# Nanobody side chains against a 3-hydroxyacyl-CoA dehydrogenase domain

This site poses a mixed chemical problem: its helices expose aromatic and aliphatic surface bordered by positive charges, while its N-terminal segment offers backbone hydrogen bonds and charges of both signs. The target is the 3-hydroxyacyl-CoA dehydrogenase NAD binding domain-containing protein from Pseudomonadota, possibly just one domain of it, and the binder is a nanobody (VHH). All structures and binding effects described here are computed, not measured.

Target sequence: MNTIKPQDVRQVTCVGAGTIGSGWAAYFLSRGLEVTATDPALDAETRLRTNIDDAWPKLERLGLSPGASRDRLRFV

Starting nanobody: QVQLQESGGGLVQPGGSLRLSCAASGDITSDTIMGWYRQAPGHQRELVAVKFTEDFTAYTESVKGRFTISRDNARKMVYLQMNSLKPEDTAVYYCNALKLVRVRGRERLYQYWGQGTQVTVSS

A model of the two together, with the target as the first chain:
Amino acid sequence: MNTIKPQDVRQVTCVGAGTIGSGWAAYFLSRGLEVTATDPALDAETRLRTNIDDAWPKLERLGLSPGASRDRLRFV
Amino acid sequence: QVQLQESGGGLVQPGGSLRLSCAASGDITSDTIMGWYRQAPGHQRELVAVKFTEDFTAYTESVKGRFTISRDNARKMVYLQMNSLKPEDTAVYYCNALKLVRVRGRERLYQYWGQGTQVTVSS
């Protein structure tokens, strides 16, 4: 059985500011979700926001969901 | 409902190449996120590659430059081209689909997995 039970989402937590983690963070922000991200590395927030900014035009071409904003990112 | 079926695994020598295929059926659209994961015995399943949009993909560090994910929306196919294979790439590879659907003003997350295909790189 390859089906997973659907669940309602409004916010997600992303661990890691590397390429994969920032990709998921950017994607979920583009869908209008709130994202909380964390990474213990030095300068992790700067790298994460840079990667998201790099991805954003690509996500805009796909189409942003209502309310999508990079301002919904919280780094802790 | 989405169903995923992987194929293309097998036994290959180090330095060799394989191309994995994933046939999808059901409610797959261009905004369905497709990716590949792998799991070696005794390890957690890990993401290998994910294609967010036509020009936005991400790879785990150990496969960058060697693996390429691609997608044919018309045929509902996702591929993983694996070059320069190493023994540490030995694993069961799984196709994954993730879909966010707005239902009654709420986002609902659906995730689907294939059954997996074995890739063995002999040392």
């Amino acid at each position: 059985m390859n089906t997973i039970k659907p669940q309602d989402v409004r916010q997600v937590t992303c661990v890691g500011a590397g390429t994969i983690g920032s990709g998921w963070a950017a994607y979920f922000l583009s869908r209008g979700l709130e994202v909380t991200a964390t990474d213990p590395a030095l300068d992790a927030e700067t790298r994460l926001r840079t990667n998201i900014d790099d991805a954003w035009p690509k996500l805009e071409r796909l189409g942003l969901s209502p309310g999508a904003s990079r301002d919904r990112l919280r780094f802790v | 409902q989405v169903q995923l079926q992987e194929s293309g695994g097998g036994l290959v020598q180090p330095g060799g190449s394989l191309r994995l295929s994933c046939a999808a059926s059901g409610d797959i659209t261009s905004d369905t996120i497709m990716g590949w994961y792998r799991q070696a015995p005794g390890h957690q399943r890990e993401l290998v590659a994910v294609k967010f949009t036509e020009d936005f993909t991400a790879y785990t560090e150990s496969v960058k430059g060697r693996f390429t994910i691609s997608r044919d929306n018309a045929r509902k196919m996702v591929y993983l081209q694996m070059n320069s294979l190493k023994p540490e790439d030995t694993a069961v590879y799984y196709c994954n689909a993730l879909k966010l659907v707005r239902v009654r003003g709420r986002e609902r997350l659906y995730q689907y997995w294939g059954q997996g295909t074995q890739v063995t790189v002999s040392s």

Numbering is sequential along each chain and follows no antibody scheme. In the starting model, the nanobody's CDR1, CDR2 and the early part of CDR3 cover the target helices around W24, Y27 and K58. The rest of CDR3 pairs its backbone with the target between N2 and V9. Each trial mutates the nanobody and is compared with the parent sequence, the best design up to that point.

## The helical face and the CDR3 strand

Trial 1, I33T+D55F, comes out behind in the prediction. In CDR1, I33 touches target W24 and Y27, whereas the smaller, polar threonine reaches only W24. In CDR2, D55 lies against target K58 and forms a salt bridge with R61, and phenylalanine trades both for contact with target L62. Either loss could explain the result.

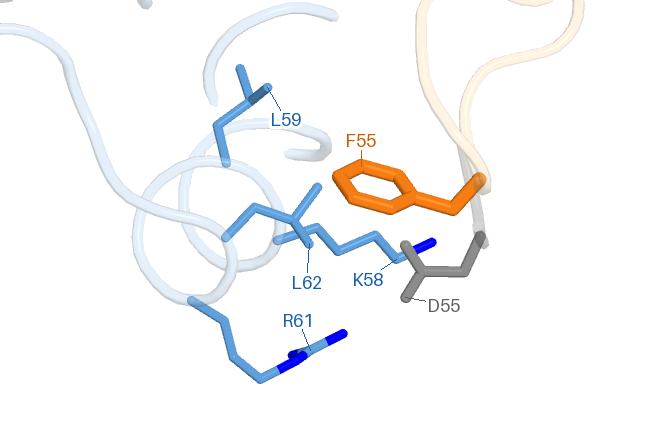
D55F near target K58, L59, R61 and L62, with the old side chain in gray, the new one in orange and target residues in blue. Only one of the repeated predictions is pictured each time, with dashes for its possible hydrogen bonds; a bond that most other predictions lack is treated as absent in the text.

In trial 2, G105D+L109M, predicted binding is improved, and the variant becomes the parent sequence. CDR3 residue G105 has no steady target contact, but aspartate pairs with target R10. M109 retains the leucine's backbone hydrogen bond to target Q7 and adds contact with V9. Nanobody D55 also gains a backbone hydrogen bond to target K58. Both mutations plausibly contribute.

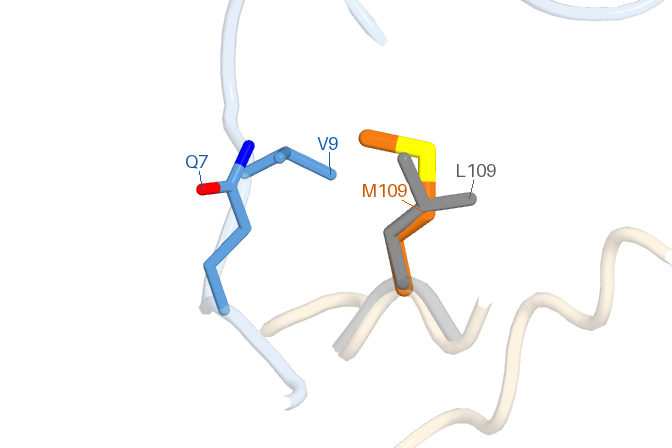
L109M beside target Q7 and V9.

With R102K+R108Y in trial 3, predicted binding is sharply reduced. In the parent sequence, CDR3 residue R102 only grazes target P66, while R108 rests on target P6 and forms a salt bridge with D8. The variant cannot be placed reliably, so its contacts are unknown. Loss of the charge at 108 is the likelier cause, although the pair is not separated.

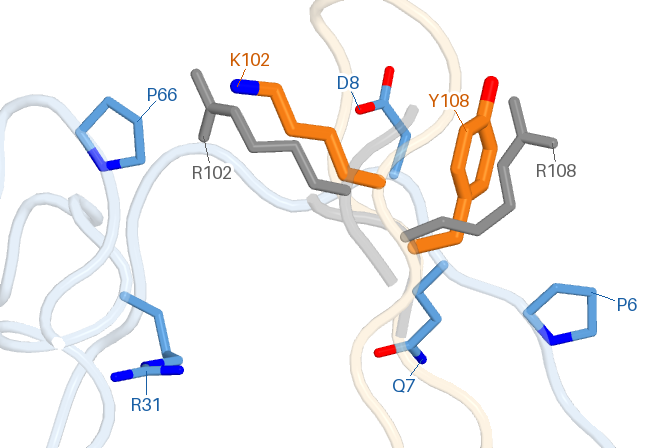
R108Y and R102K with target P6, Q7, D8, R31 and P66.

## The CDR2 aromatics and the CDR3 tip

Trial 4 combines F56I+L100S and falls behind in the prediction. The CDR2 ring of F56 spans target G23, A55, K58 and L59, and isoleucine keeps only A55 and K58. In CDR3, L100 covers target Y27, F28 and R31, and serine keeps only R31. Nanobody L98 and M109 pick up target F28, but this apparently does not make up for the lost nonpolar surface.

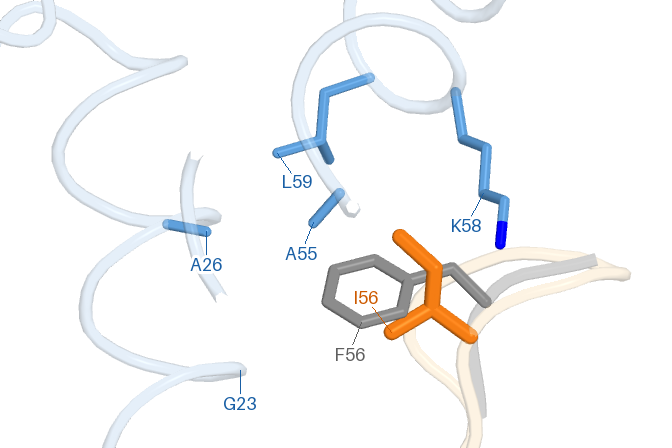
F56I among target G23, A26, A55, K58 and L59.

F56W+Y110Q, in trial 5, comes out far behind in the prediction. No dependable bound arrangement emerges. Tryptophan may be too large for the space that F56 fills between the helices, and glutamine removes the CDR3 ring that lies against target P6. Either could be responsible.

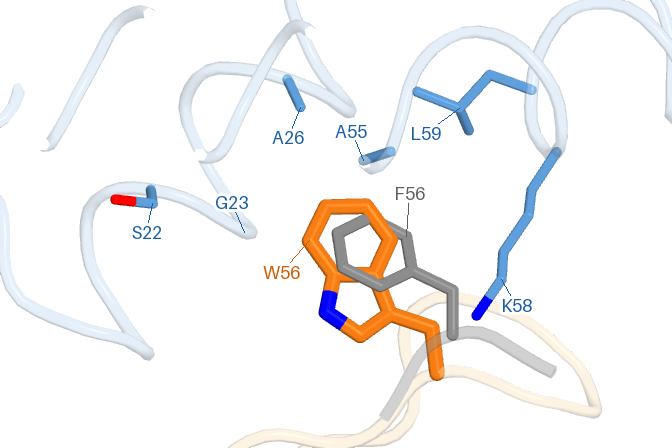
F56W among target S22, G23, A26, A55, K58 and L59.

Predicted binding is reduced by D105Y alone in trial 6. The salt bridge to target R10 disappears, and tyrosine finds no steady contact in its place. Farther away, nanobody L47 and F56 lose target W24 and L59, respectively. This single mutation suggests that aspartate's charge is useful here in this parent sequence.

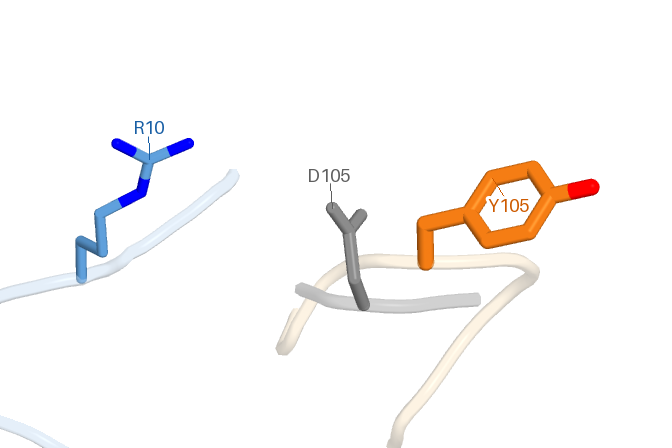
D105Y near target R10.

Trial 7 introduces I33Y+F52H, and predicted binding is greatly reduced. In the parent sequence, I33 and the CDR2 residue F52 both lie against target W24 and Y27, with F52 also covering G23. The variant has no trustworthy placement. A bulky tyrosine may crowd this patch, and the more polar histidine may suit it poorly.

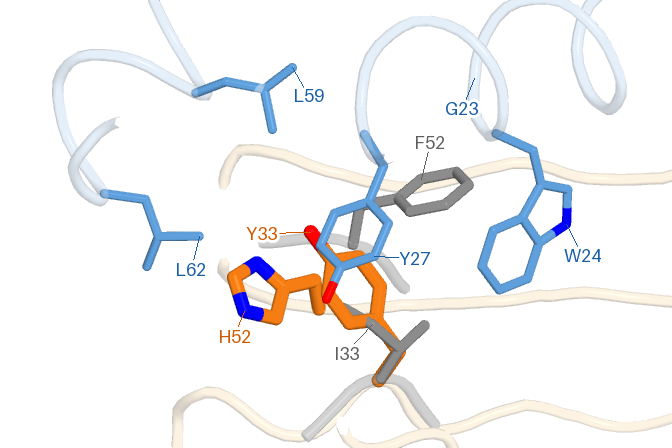
I33Y and F52H, laid onto the earlier design's pose, with target G23, W24, Y27, L59 and L62.

In trial 8, F52Y+D105E comes out behind in the prediction. Y52 keeps target Y27 but exchanges G23 and W24 for L62, and the neighboring nanobody residues T53 and F56 shift their contacts. E105 preserves the negative charge yet makes no steady contact with target R10. The added hydroxyl, the longer acid or both may upset the fit.

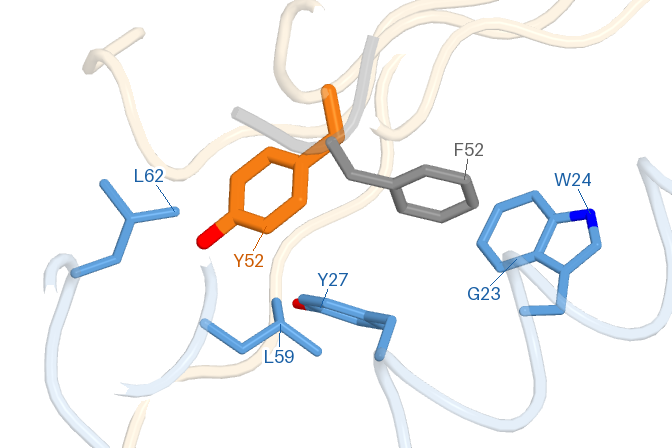
F52Y among target G23, W24, Y27, L59 and L62.

## The charged borders

Trial 9, T57S+R106W, comes out ahead in the prediction, and both mutations pass into the parent sequence. Position 57 in CDR2 has no steady target contact before or after. In CDR3, R106 touches target D8 but sits close to the like charge of R10, whereas tryptophan lies across D8, V9 and R10. Nanobody M109 moves from target V9 to F28. Relieved repulsion and broader contact at 106 are the likely explanation, though T57S may contribute.

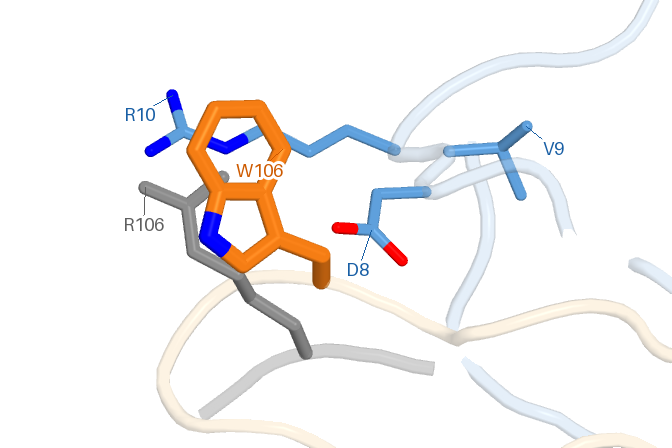
R106W against target D8, V9 and R10.

For D31F+W106R in trial 10, predicted binding is reduced. Nanobody D31, in CDR1, forms a salt bridge with target R31. Phenylalanine keeps the backbone hydrogen bond to target Y27 and touches R31, L62 and G63, but cannot pair charges. Restoring arginine at 106 also brings back the like charge beside target R10, so both mutations may carry an electrostatic cost.

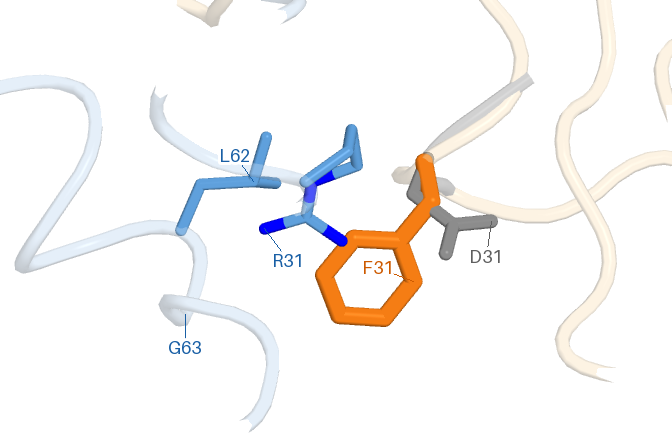
D31F near target R31, L62 and G63.

D55Y+Y59I leaves trial 11 far behind in the prediction. Y55 only skims target K58 and R61, without the aspartate's salt bridge. Nanobody position 59, also in CDR2, is marginal to target T19 and I20 with either side chain, and framework K64 loses its hydrogen bond to T19. As in trial 1, a ring seems a poor substitute for the acid, but an indirect effect of Y59I remains possible.

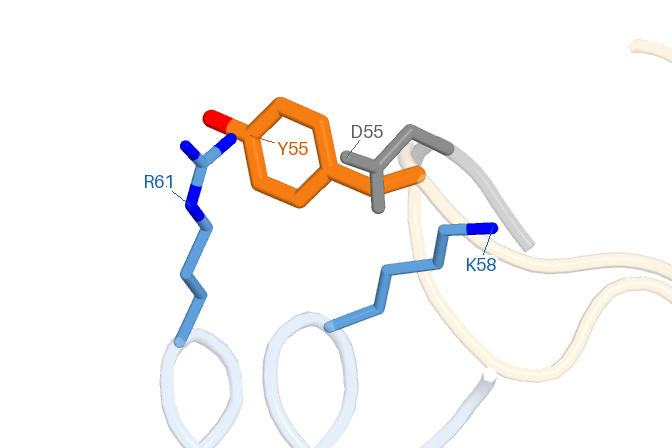
D55Y beside target K58 and R61.

Trial 12 tests A58Y+R108K, and predicted binding is strongly reduced. In CDR2, Y58 retains the alanine's contacts with target T19 and I20 and adds G23, while nanobody K64 again loses T19. K108 keeps the salt bridge to target D8 but gives up P6. These modest changes do not fully explain so large a drop; crowding by tyrosine is one possibility.

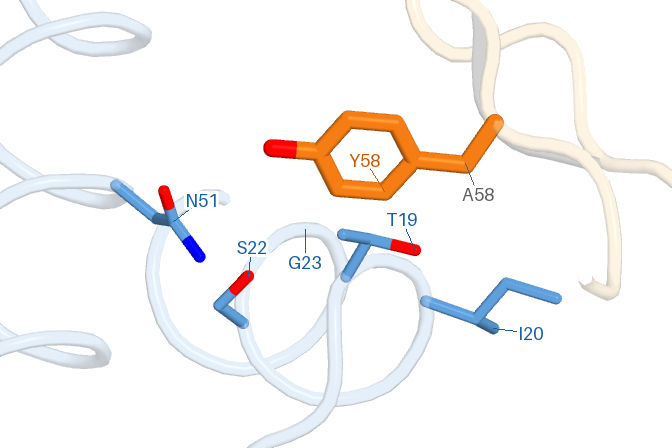
A58Y among target T19, I20, S22, G23 and N51.

With D55S+Y110G, trial 13 finishes far behind in the prediction. The modelled complex is too uncertain to assign contacts. Serine removes the charge facing target R61, while glycine removes the ring against target P6 and may loosen the CDR3 strand. Both positions have fared poorly in other pairs, but neither is tested alone.

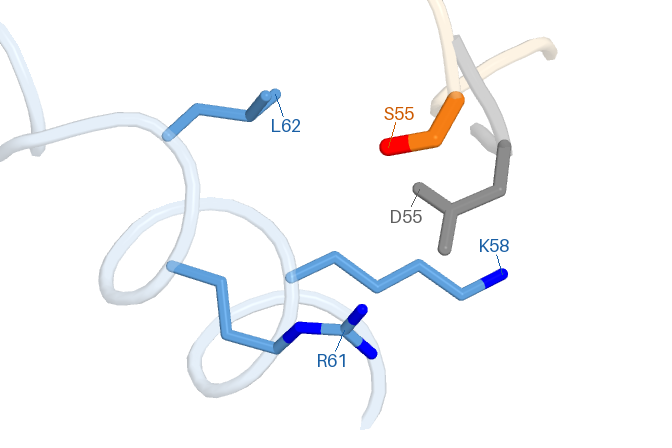
D55S near target K58, R61 and L62.

## The first helix and the strand edge

In trial 14, A58L leaves predicted binding essentially unchanged, and the parent sequence keeps alanine. Leucine touches target I20 and G23 instead of T19 and I20. Nanobody F56 loses G23, and K64 loses its hydrogen bond to T19. The position appears to accept moderate bulk, which redistributes contacts without a net gain.

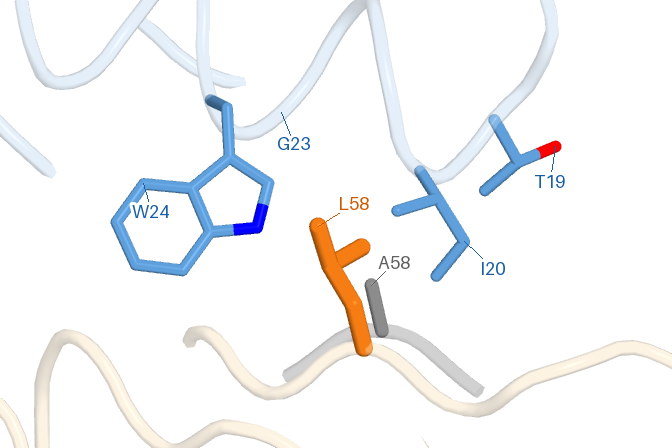
A58L beside target T19, I20, G23 and W24.

Predicted binding is reduced in trial 15, W106G+R108L. Glycine gives up the tryptophan's broad contact and only brushes target V9. L108 still touches target P6 and D8 but cannot form the salt bridge. The strand edge thus loses both surface coverage and a charge pair, and either may matter.

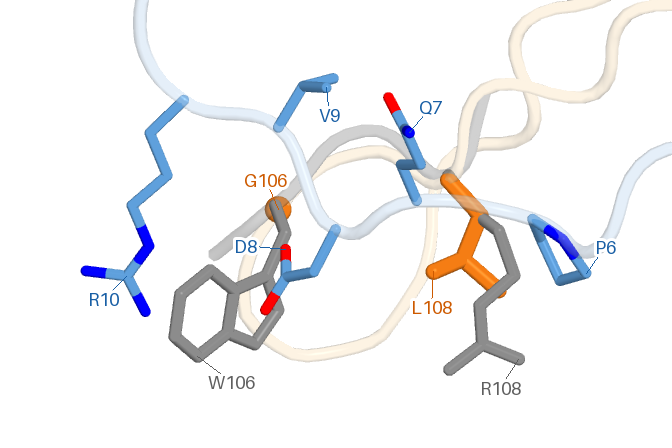
R108L and W106G along target P6, Q7, D8, V9 and R10.

Trial 16, I33V, comes out ahead in the prediction and becomes the parent sequence. Valine keeps contact with both target W24 and Y27. Nanobody L98 gains target F28, while K64 loses its hydrogen bond to T19. The contacts do not settle the cause, but a slightly smaller side chain may let the surfaces sit closer, provided that it stays nonpolar, unlike the threonine of trial 1.

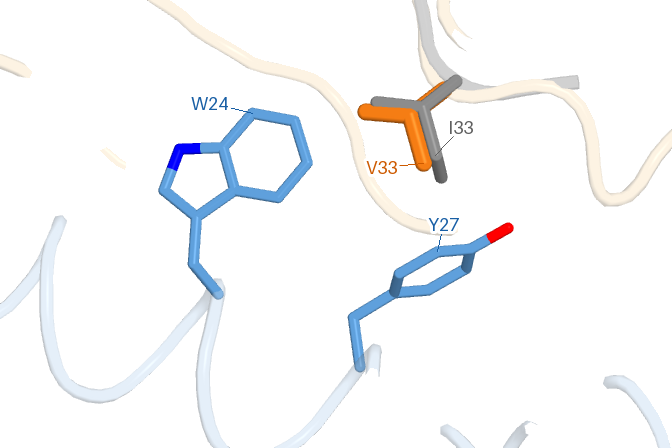
I33V against target W24 and Y27.

## The complete interface

The best design carries I33V+T57S+G105D+R106W+L109M. Its predicted binding is greatly improved over the start, and its interface is modelled with confidence.

Final nanobody: QVQLQESGGGLVQPGGSLRLSCAASGDITSDTVMGWYRQAPGHQRELVAVKFTEDFSAYTESVKGRFTISRDNARKMVYLQMNSLKPEDTAVYYCNALKLVRVRDWERMYQYWGQGTQVTVSS

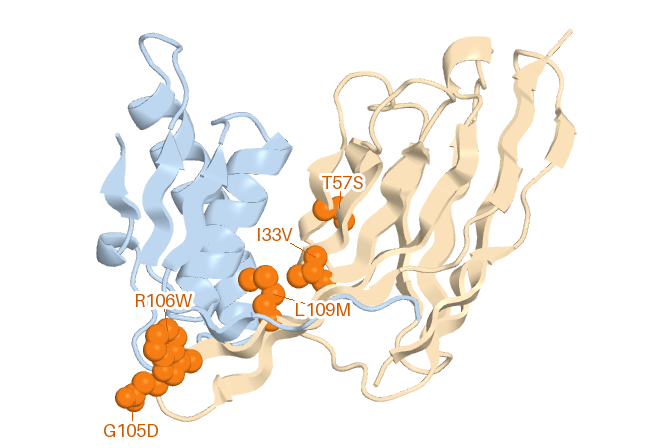
The whole final complex, with the target in pale blue, the nanobody in pale orange and side chains that differ from the start as orange spheres.

On the helical face, the predictions favor closely fitted nonpolar side chains: nanobody V33 and F52 against target W24 and Y27, F56 between the helices, and L98 and L100 around target F28. Alanine or leucine serves at nanobody position 58. At the border, they favor nanobody D31 and D55 opposite target R31 and R61.

Along the N-terminal segment, the predictions favor backbone pairing through nanobody E107 and M109, with R108 opposite target D8, Y110 against target P6 and tryptophan at 106. Aspartate is the preferred residue tried at 105, although its salt bridge and some contacts of W106 are no longer evident in the final model.

The changes to avoid are replacing the charge-paired residues, placing a positive charge beside target R10, removing the ring at 110, and introducing polar or oversized side chains on the helical face. Most of these preferences rest on paired mutations, so they are less certain than the single-mutation results at nanobody positions 33, 58 and 105.